# Designing a minibinder against human galectin-related protein

The target is human galectin-related protein: AGSVADSDAVVKLDDGHLNNSLSSPVQADVYFPRLIVPFCGHIKGGMRPGKKVLVMGIVDLNPESFAISLTCGDSEDPPADVAIELKAVFTDRQLLRNSCISGERGEEQSAIPYFPFIPDQPFRVEILCEHPRFRVFVDGHQLFDFYHRIQTLSAIDTIKINGDLQITKLG

The starting binder is: MRLTAEEFIEYMESKAELYLAAYPPEERAERLAELRAHNRRRLRERLENPDDPLFELFDEMAEERRQ

Folding the sequences together gives this model.
């Protein structure tokens, strides 16, 4: 019963193991559990072509920003390499993404067709790993892709989530 | 309890005033149009994908807010 309950717990992200019988509680009157942020979880086997990471959550009522990152481990000193950090900035309505490899940030990208996050509303982010790039979807619609800057995809084995959101499901 | 289509839009749009307060007055018409387009997309997707757990979460939030 891999309940996704604690902010500091290592959570195994696997298509078949995050409460694979249901993405929500089984009883009609039970609410979705909300994980505490900041969150750090493990991606079993790391990323690979065909692997999809799912984050469902609720944007806070008065948000400033939140970030979802895929990293190579969770070290703070030296800081783990960041394969992609997806940062939503509400004041500017930007969805920024970048890497940070050996302490050096790469070229930041920001082009999107629209800003998809609404305060106090649910969302679903999906990060699909393909051979050359990540494809990122919000609520089922692709917003951008991000070509790999870290080529050893299996080393990308950690998801970190912080900022002005609640997490309701990881997969 | 599943919201009707009317209840779903009403719930989604009940947040408009608070949402708009975060923006300068000169931007609010555009932000409101974006919010309404977003809400219409959500309704269409809900009607086409009634078993999608995203919409179960909306129903639960709406129930919480009625209390």
């Amino acid at each position: 019963a891999g309940s996704v309950a604690d902010s500091d717990a290592v959570v195994k992200l696997d298509d078949g193991h995050l409460n694979n019988s249901l993405s929500s509680p089984v009883q009609a009157d039970v609410y979705f559990p909300r994980l505490i942020v900041p969150f750090c979880g493990h991606i079993k086997g790391g990323m690979r072509p065909g692997k999809k990471v799912l984050v469902m959550g609720i944007v806070d009522l008065n948000p400033e920003s939140f970030a979802i990152s895929l990293t190579c481990g969770d070290s703070e000193d030296p800081p783990a390499d960041v394969a992609i950090e997806l940062k939503a900035v509400f004041t500017d309505r930007q969805l920024l993404r970048n890497s940070c490899i050996s302490g050096e940030r790469g070229e930041e990208q920001s082009a999107i067709p629209y800003f998809p996050f609404i305060p106090d509303q649910p969302f679903r982010v999906e990060i699909l790993c393909e051979h050359p790039r990540f494809r990122v979807f919000v609520d089922g619609h692709q917003l951008f892709d991000f070509y790999h800057r870290i080529q050893t995809l299996s080393a990308i084995d950690t998801i970190k989530i912080n900022g002005d959101l609640q997490i309701t499901k990881l997969g | 309890m599943r919201l009707t289509a009317e209840e779903f839009i009403e719930y989604m749009e009940s947040k408009a005033e608070l949402y708009l307060a975060a923006y300068p007055p000169e931007e609010r018409a555009e932000r409101l149009a974006e919010l309404r387009a977003h809400n219409r997309r959500r309704l269409r997707e809900r009607l086409e994908n009634p078993d999608d757990p995203l919409f179960e979460l909306f129903d639960e939030m709406a129930e919480e807010r009625r209390q």

All structures and changes in binding described here are computed predictions, not measurements.

## 1. F58L

Problem: What happens when F58, in the binder's third helix, becomes leucine?

Solution: F58L is predicted to be neutral, so the starting design remains the current lead. Leucine rests against target P122 as phenylalanine does, which suggests that this nonpolar contact does not require an aromatic ring.

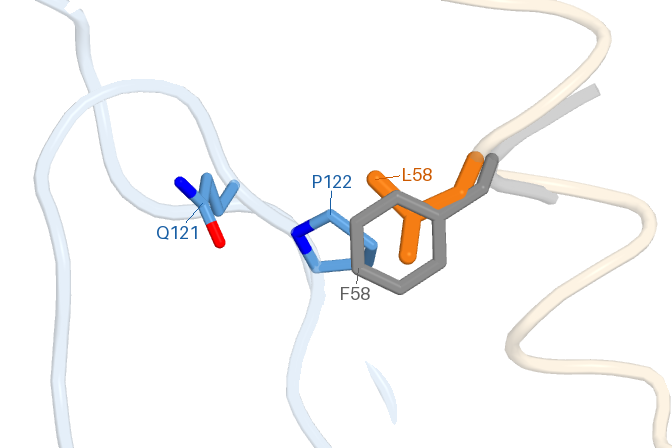
F58L near target Q121 and P122, with the old side chain in gray, the new one in orange and target residues in blue. These views use one predicted model apiece and draw its polar contacts as dashes; a bond that most other predictions lack is treated as absent in the text.

## 2. K15Y

Problem: How does the binder fare with tyrosine in place of K15, in its first helix?

Solution: The replacement is predicted to be deleterious and is dropped. K15 forms a salt bridge with target D120, a charge pairing that tyrosine cannot supply. That loss may be the cause, but the variant's pose is too uncertain to tell.

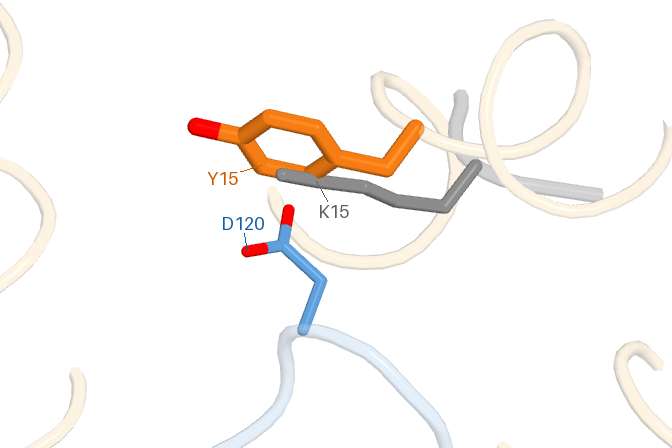
K15Y beside target D120.

## 3. E64W

Problem: What does tryptophan do in place of E64, late in the binder's third helix?

Solution: E64W is predicted to be harmless, without improving on the current lead. Glutamate only grazes target Y31, whereas tryptophan lies against target D14 and D15. Binder Y19 and R42 also gain hydrogen bonds, so extra contacts alone need not make a better design.

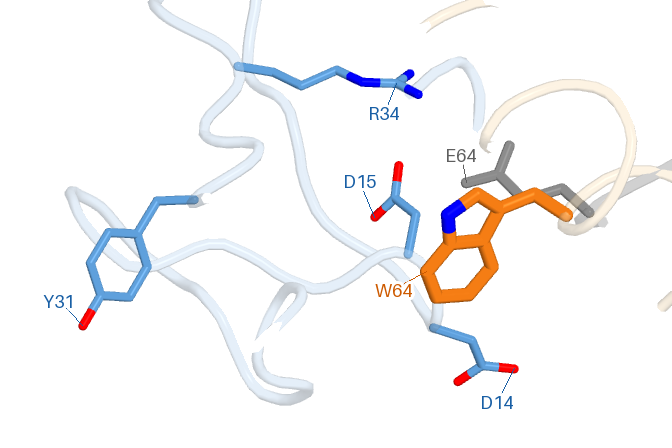
E64W with target D14, D15, Y31 and R34.

## 4. L57F

Problem: What follows from changing L57, in the binder's third helix, to phenylalanine?

Solution: The prediction is that L57F is probably harmful, and leucine stays. L57 nestles among target F32, I58, P122 and T168. A bulkier, rigid ring may fit this largely nonpolar patch poorly, though the variant cannot be placed reliably.

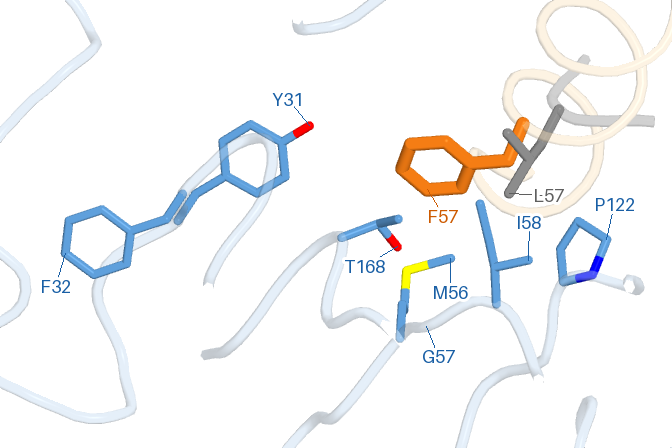
L57F among target residues including F32, M56, I58, P122 and T168.

## 5. E45F and M61F

Problem: What is the effect of pairing E45F in the binder's second helix with M61F in its third?

Solution: Together they are predicted to be beneficial, and this variant becomes the current lead. Binder position 45 trades a hydrogen bond to target H141 for packing against target D139 and G140. F61 keeps methionine's contacts with target I58 and P122 and adds D120. Binder H38 and R41 also gain hydrogen bonds, to target P116 and H141 respectively. The rings plausibly bury more surface, but this variant cannot divide the credit between them.

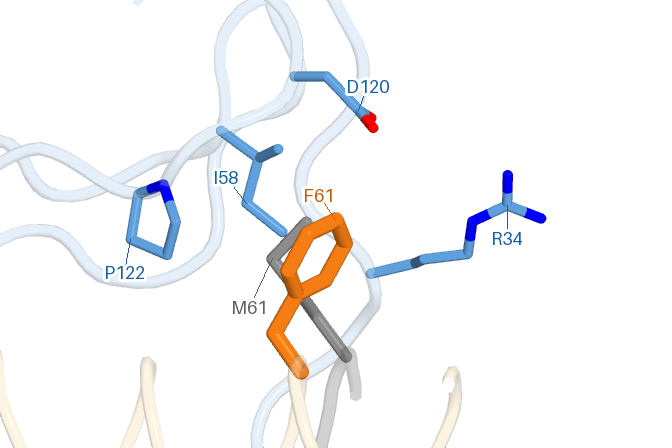
M61F with target R34, I58, D120 and P122.

## 6. K15H and H38Y

Problem: How does the current lead respond to K15H in the first helix plus H38Y in the second?

Solution: This pair is predicted to be harmful and is set aside. H15 exchanges lysine's salt bridge with target D120 for hydrogen bonds to that residue's backbone and to target Q121. Y38 retains histidine's contacts with target P116 and I118, reaches Y114 and hydrogen-bonds to D139. Meanwhile, binder L54 loses touch with target P122. Given the K15Y result, the missing positive charge is a reasonable suspect, though it is not isolated here.

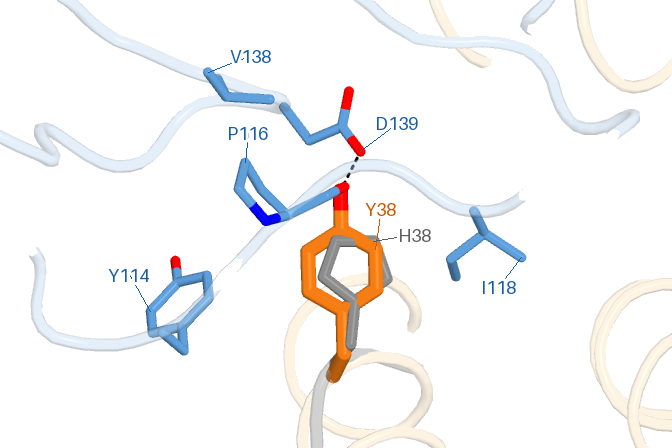
H38Y with target Y114, P116, I118, V138 and D139.

## 7. R41Y

Problem: What if R41, in the binder's second helix, becomes tyrosine?

Solution: A neutral effect is predicted, leaving the current lead in place. Arginine leans on target Y114 and makes a backbone hydrogen bond to target H141, while tyrosine packs against both. The salt bridge to target R93 passes from binder E34 to E27, and such gains and losses may cancel.

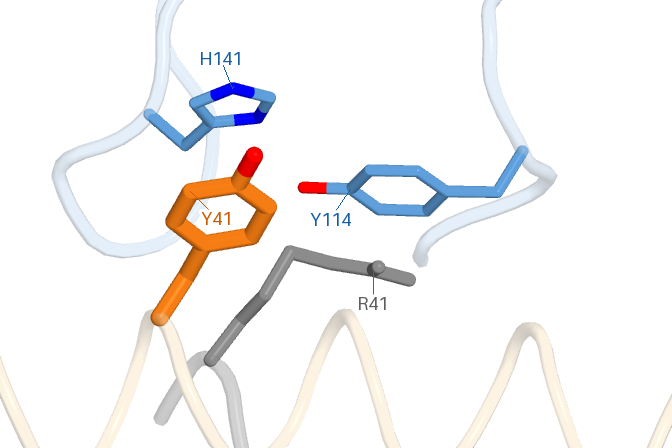
R41Y beside target Y114 and H141.

## 8. F45E and L57T

Problem: What comes of returning binder F45 to glutamate while changing L57 to threonine?

Solution: The combination is predicted to be strongly deleterious and is discarded. In the current lead, F45 covers target D139 and G140, and L57 touches target M56, I58, P122 and T168. No dependable pose emerges for the variant. Both replacements remove nonpolar surface, so weakening these patches together is a plausible cause.

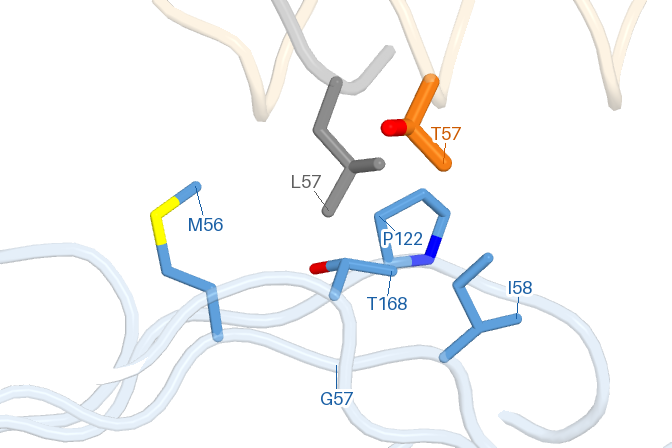
L57T with target M56, G57, I58, P122 and T168.

## 9. F58D

Problem: How does aspartate perform in place of F58, in the binder's third helix?

Solution: F58D is predicted to be very harmful, so phenylalanine is retained. The ring sits against target P122, whereas the aspartate variant has no trustworthy placement. Since leucine is tolerated here, the likely trouble is a short, charged side chain at a nonpolar contact, where shedding its water is costly.

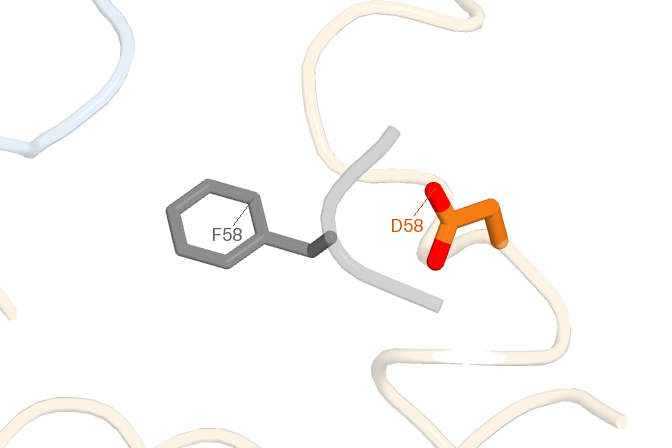
F58D with the old binder laid onto the new pose and no target residue near enough to draw.

## 10. H38W and F45N

Problem: What do H38W and F45N, both in the binder's second helix, do together?

Solution: They are predicted to be deleterious, and neither is kept. H38 touches target P116 and I118 and hydrogen-bonds to the P116 backbone, while F45 lies over target D139 and G140. The new contacts are uncertain. Tryptophan may be too large, asparagine too small and polar, or both.

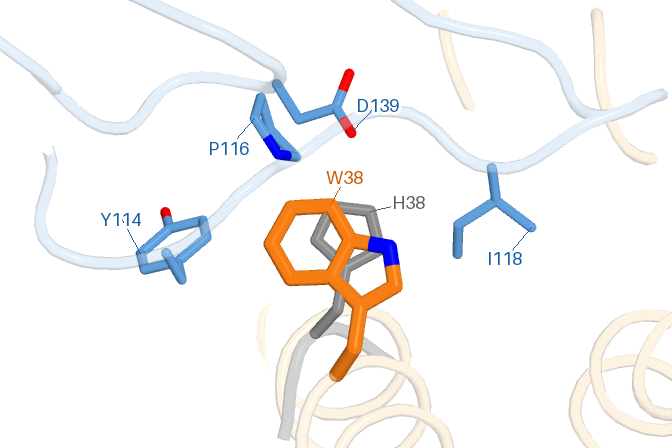
H38W with target Y114, P116, I118 and D139.

## 11. F45M and F58Y

Problem: What results when binder F45 becomes methionine and F58 becomes tyrosine?

Solution: The variant is predicted to be harmless but does not displace the current lead. M45 holds on to target D139 and lets go of G140. Y58 preserves the packing against target P122 and adds a hydrogen bond to Q121. Each replacement keeps substantial nonpolar bulk, so both may be tolerated, or one may offset the other.

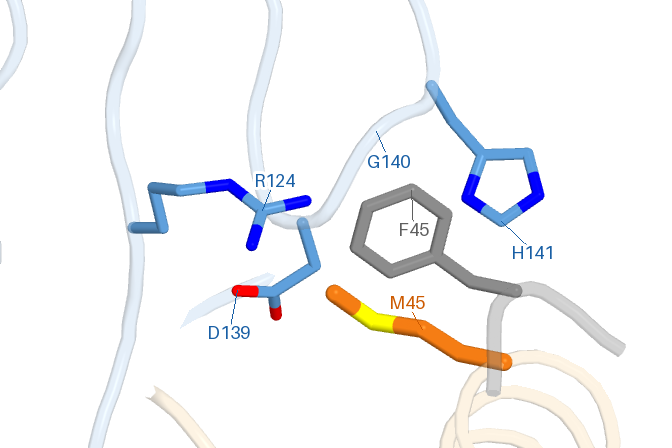
F45M with target R124, D139, G140 and H141.

## 12. L57E and F61Y

Problem: How do L57E and F61Y, both in the binder's third helix, affect the design?

Solution: They are predicted to be deleterious, with some doubt, and are not adopted. E57 still meets target M56 and T168, hydrogen-bonding to the latter, but loses leucine's contacts with I58 and P122. Y61 keeps phenylalanine's packing and gains a hydrogen bond to target D120. The new polar bonds may not repay the cost of bringing a charge to a nonpolar patch.

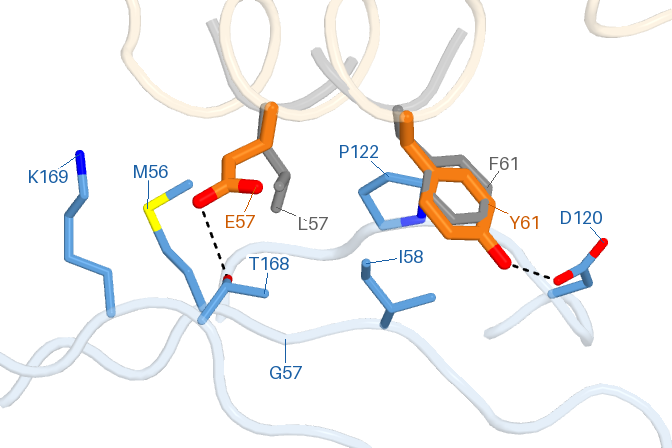
L57E and F61Y among target residues including M56, I58, D120, P122 and T168.

## 13. R41W and P53V

Problem: What happens with R41W in the binder's second helix and P53V at the start of its third?

Solution: A harmful effect is predicted, and the current lead stands. W41 rests on target H141 but lacks arginine's backbone hydrogen bond there and its contact with target Y114. V53 touches target M56, as proline does. The salt bridge between binder E34 and target R93 disappears, but it also does with R41Y, so the contacts offer no clear culprit.

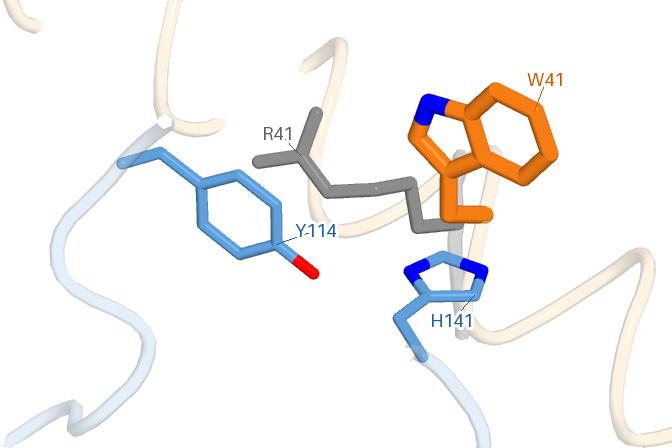
R41W beside target Y114 and H141.

## 14. H38Y and L54F

Problem: What does H38Y do when its partner is L54F, in the binder's third helix?

Solution: This pairing is predicted to be helpful, and both replacements join the current lead. Y38 keeps histidine's contacts with target P116 and I118, adds packing against Y114 and D139, and hydrogen-bonds to D139. F54 occupies the same site as leucine, formed by target M56, P122, F123, R124 and D139, and may fill it more completely. Neither replacement is tested alone, so their shares are unknown.

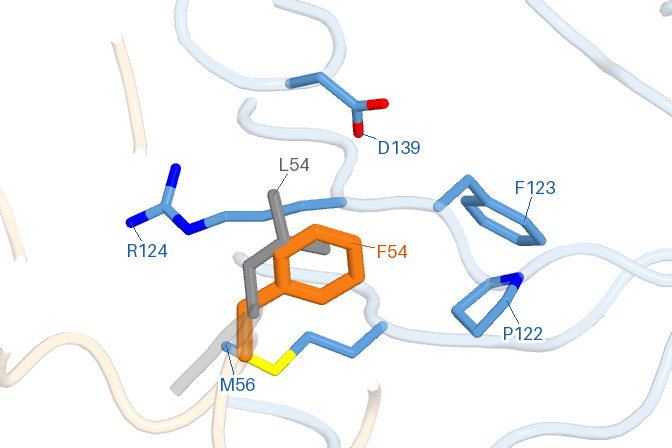
L54F with target M56, P122, F123, R124 and D139, the old binder laid onto the new pose.

## 15. R65N

Problem: What is the effect of asparagine in place of R65, near the end of the binder's third helix?

Solution: R65N is predicted to be slightly harmful, so arginine stays. R65 forms a salt bridge with target D120, which the shorter, uncharged asparagine scarcely reaches. This suggests a modest role for the charge pair, although binder Y38 and R41 lose contacts too.

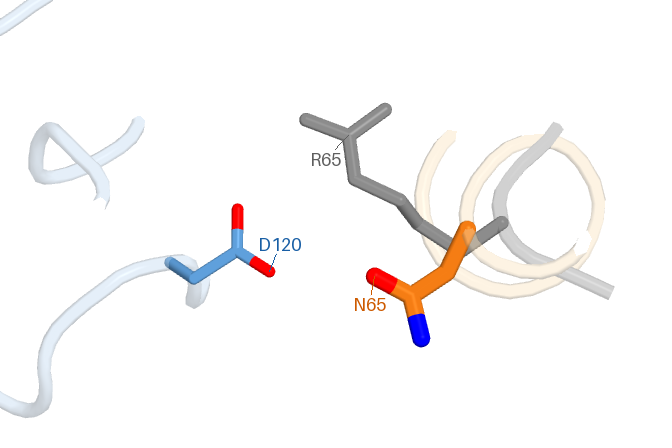
R65N with target D120.

## 16. E64R

Problem: What if the charge at binder position 64, in the third helix, is reversed by E64R?

Solution: The reversal is predicted to be beneficial and is carried into the current lead. Neither side chain makes a lasting contact with the target, so contacts do not explain the gain. Longer-range attraction to acidic target residues is one untested possibility.

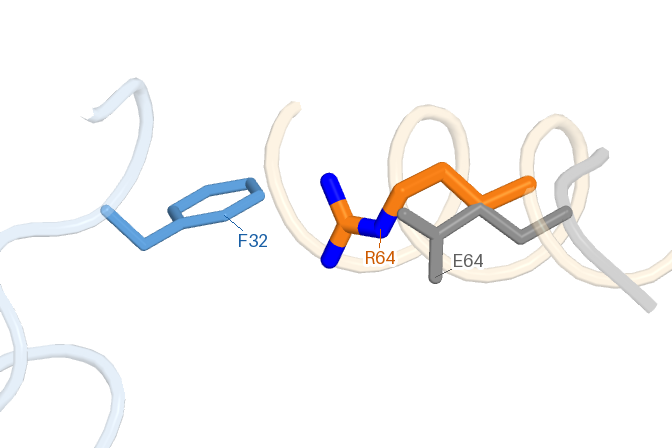
E64R with target F32.

## 17. Y38H and F61M

Problem: How does the binder fare when Y38 and F61 revert to histidine and methionine?

Solution: The double reversion is predicted to be neutral, and the current lead is unchanged. H38 stays on target P116, giving up I118 and the hydrogen bond to D139 for contact with Y114 and a hydrogen bond to the F115 backbone. M61 retains target I58 and P122 but loses D120. This hints that E45F and L54F matter more than their partners in the earlier pairs, without proving it.

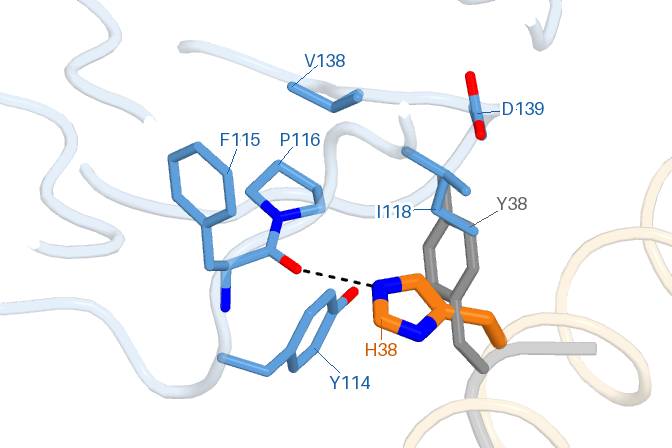
Y38H with target Y114, F115, P116, I118, V138 and D139.

## The resulting design

The best design is variant 16, carrying H38Y, E45F, L54F, M61F and E64R. Together these are predicted to be highly beneficial relative to the start, and the interface is modelled with moderate confidence.

Its sequence is: MRLTAEEFIEYMESKAELYLAAYPPEERAERLAELRAYNRRRLRFRLENPDDPFFELFDEFAERRRQ

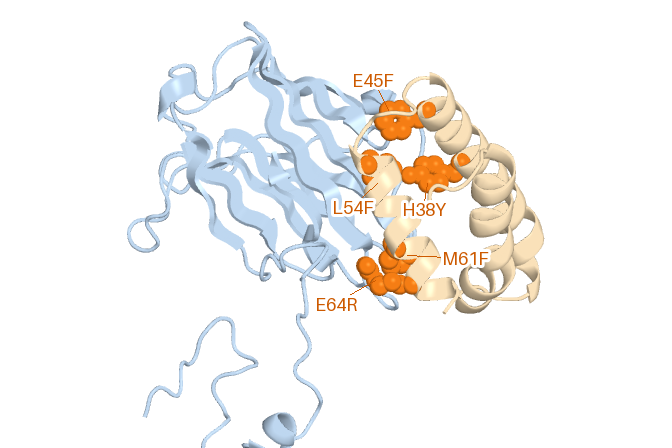
The final complex, with the target in pale blue, the binder in pale orange and side chains that differ from the start as orange spheres.

## What this target wants from a binder

The predictions favor nonpolar coverage of the target's strands around M56, I58, P122 and R124, extending to the loop at D139 and G140. Binder F45 and F54 suit this surface. Binder position 58 accepts phenylalanine, leucine and apparently tyrosine, position 61 takes phenylalanine or methionine, and leucine fares best of the residues tried at 57.

Around this core, the favored design pairs opposite charges: binder E34 with target R93, R42 with D139, D52 with R124, and R65 with D120. Lysine is preferred at binder position 15, and tyrosine or histidine at 38 fits against target P116. Arginine at 64 is favored for reasons the contacts leave open.

The predictions argue most clearly against aspartate at binder position 58, and also against tyrosine at 15 and probably phenylalanine at 57. Paired replacements further caution against polar side chains at 45 and 57 and tryptophan at 38 or 41.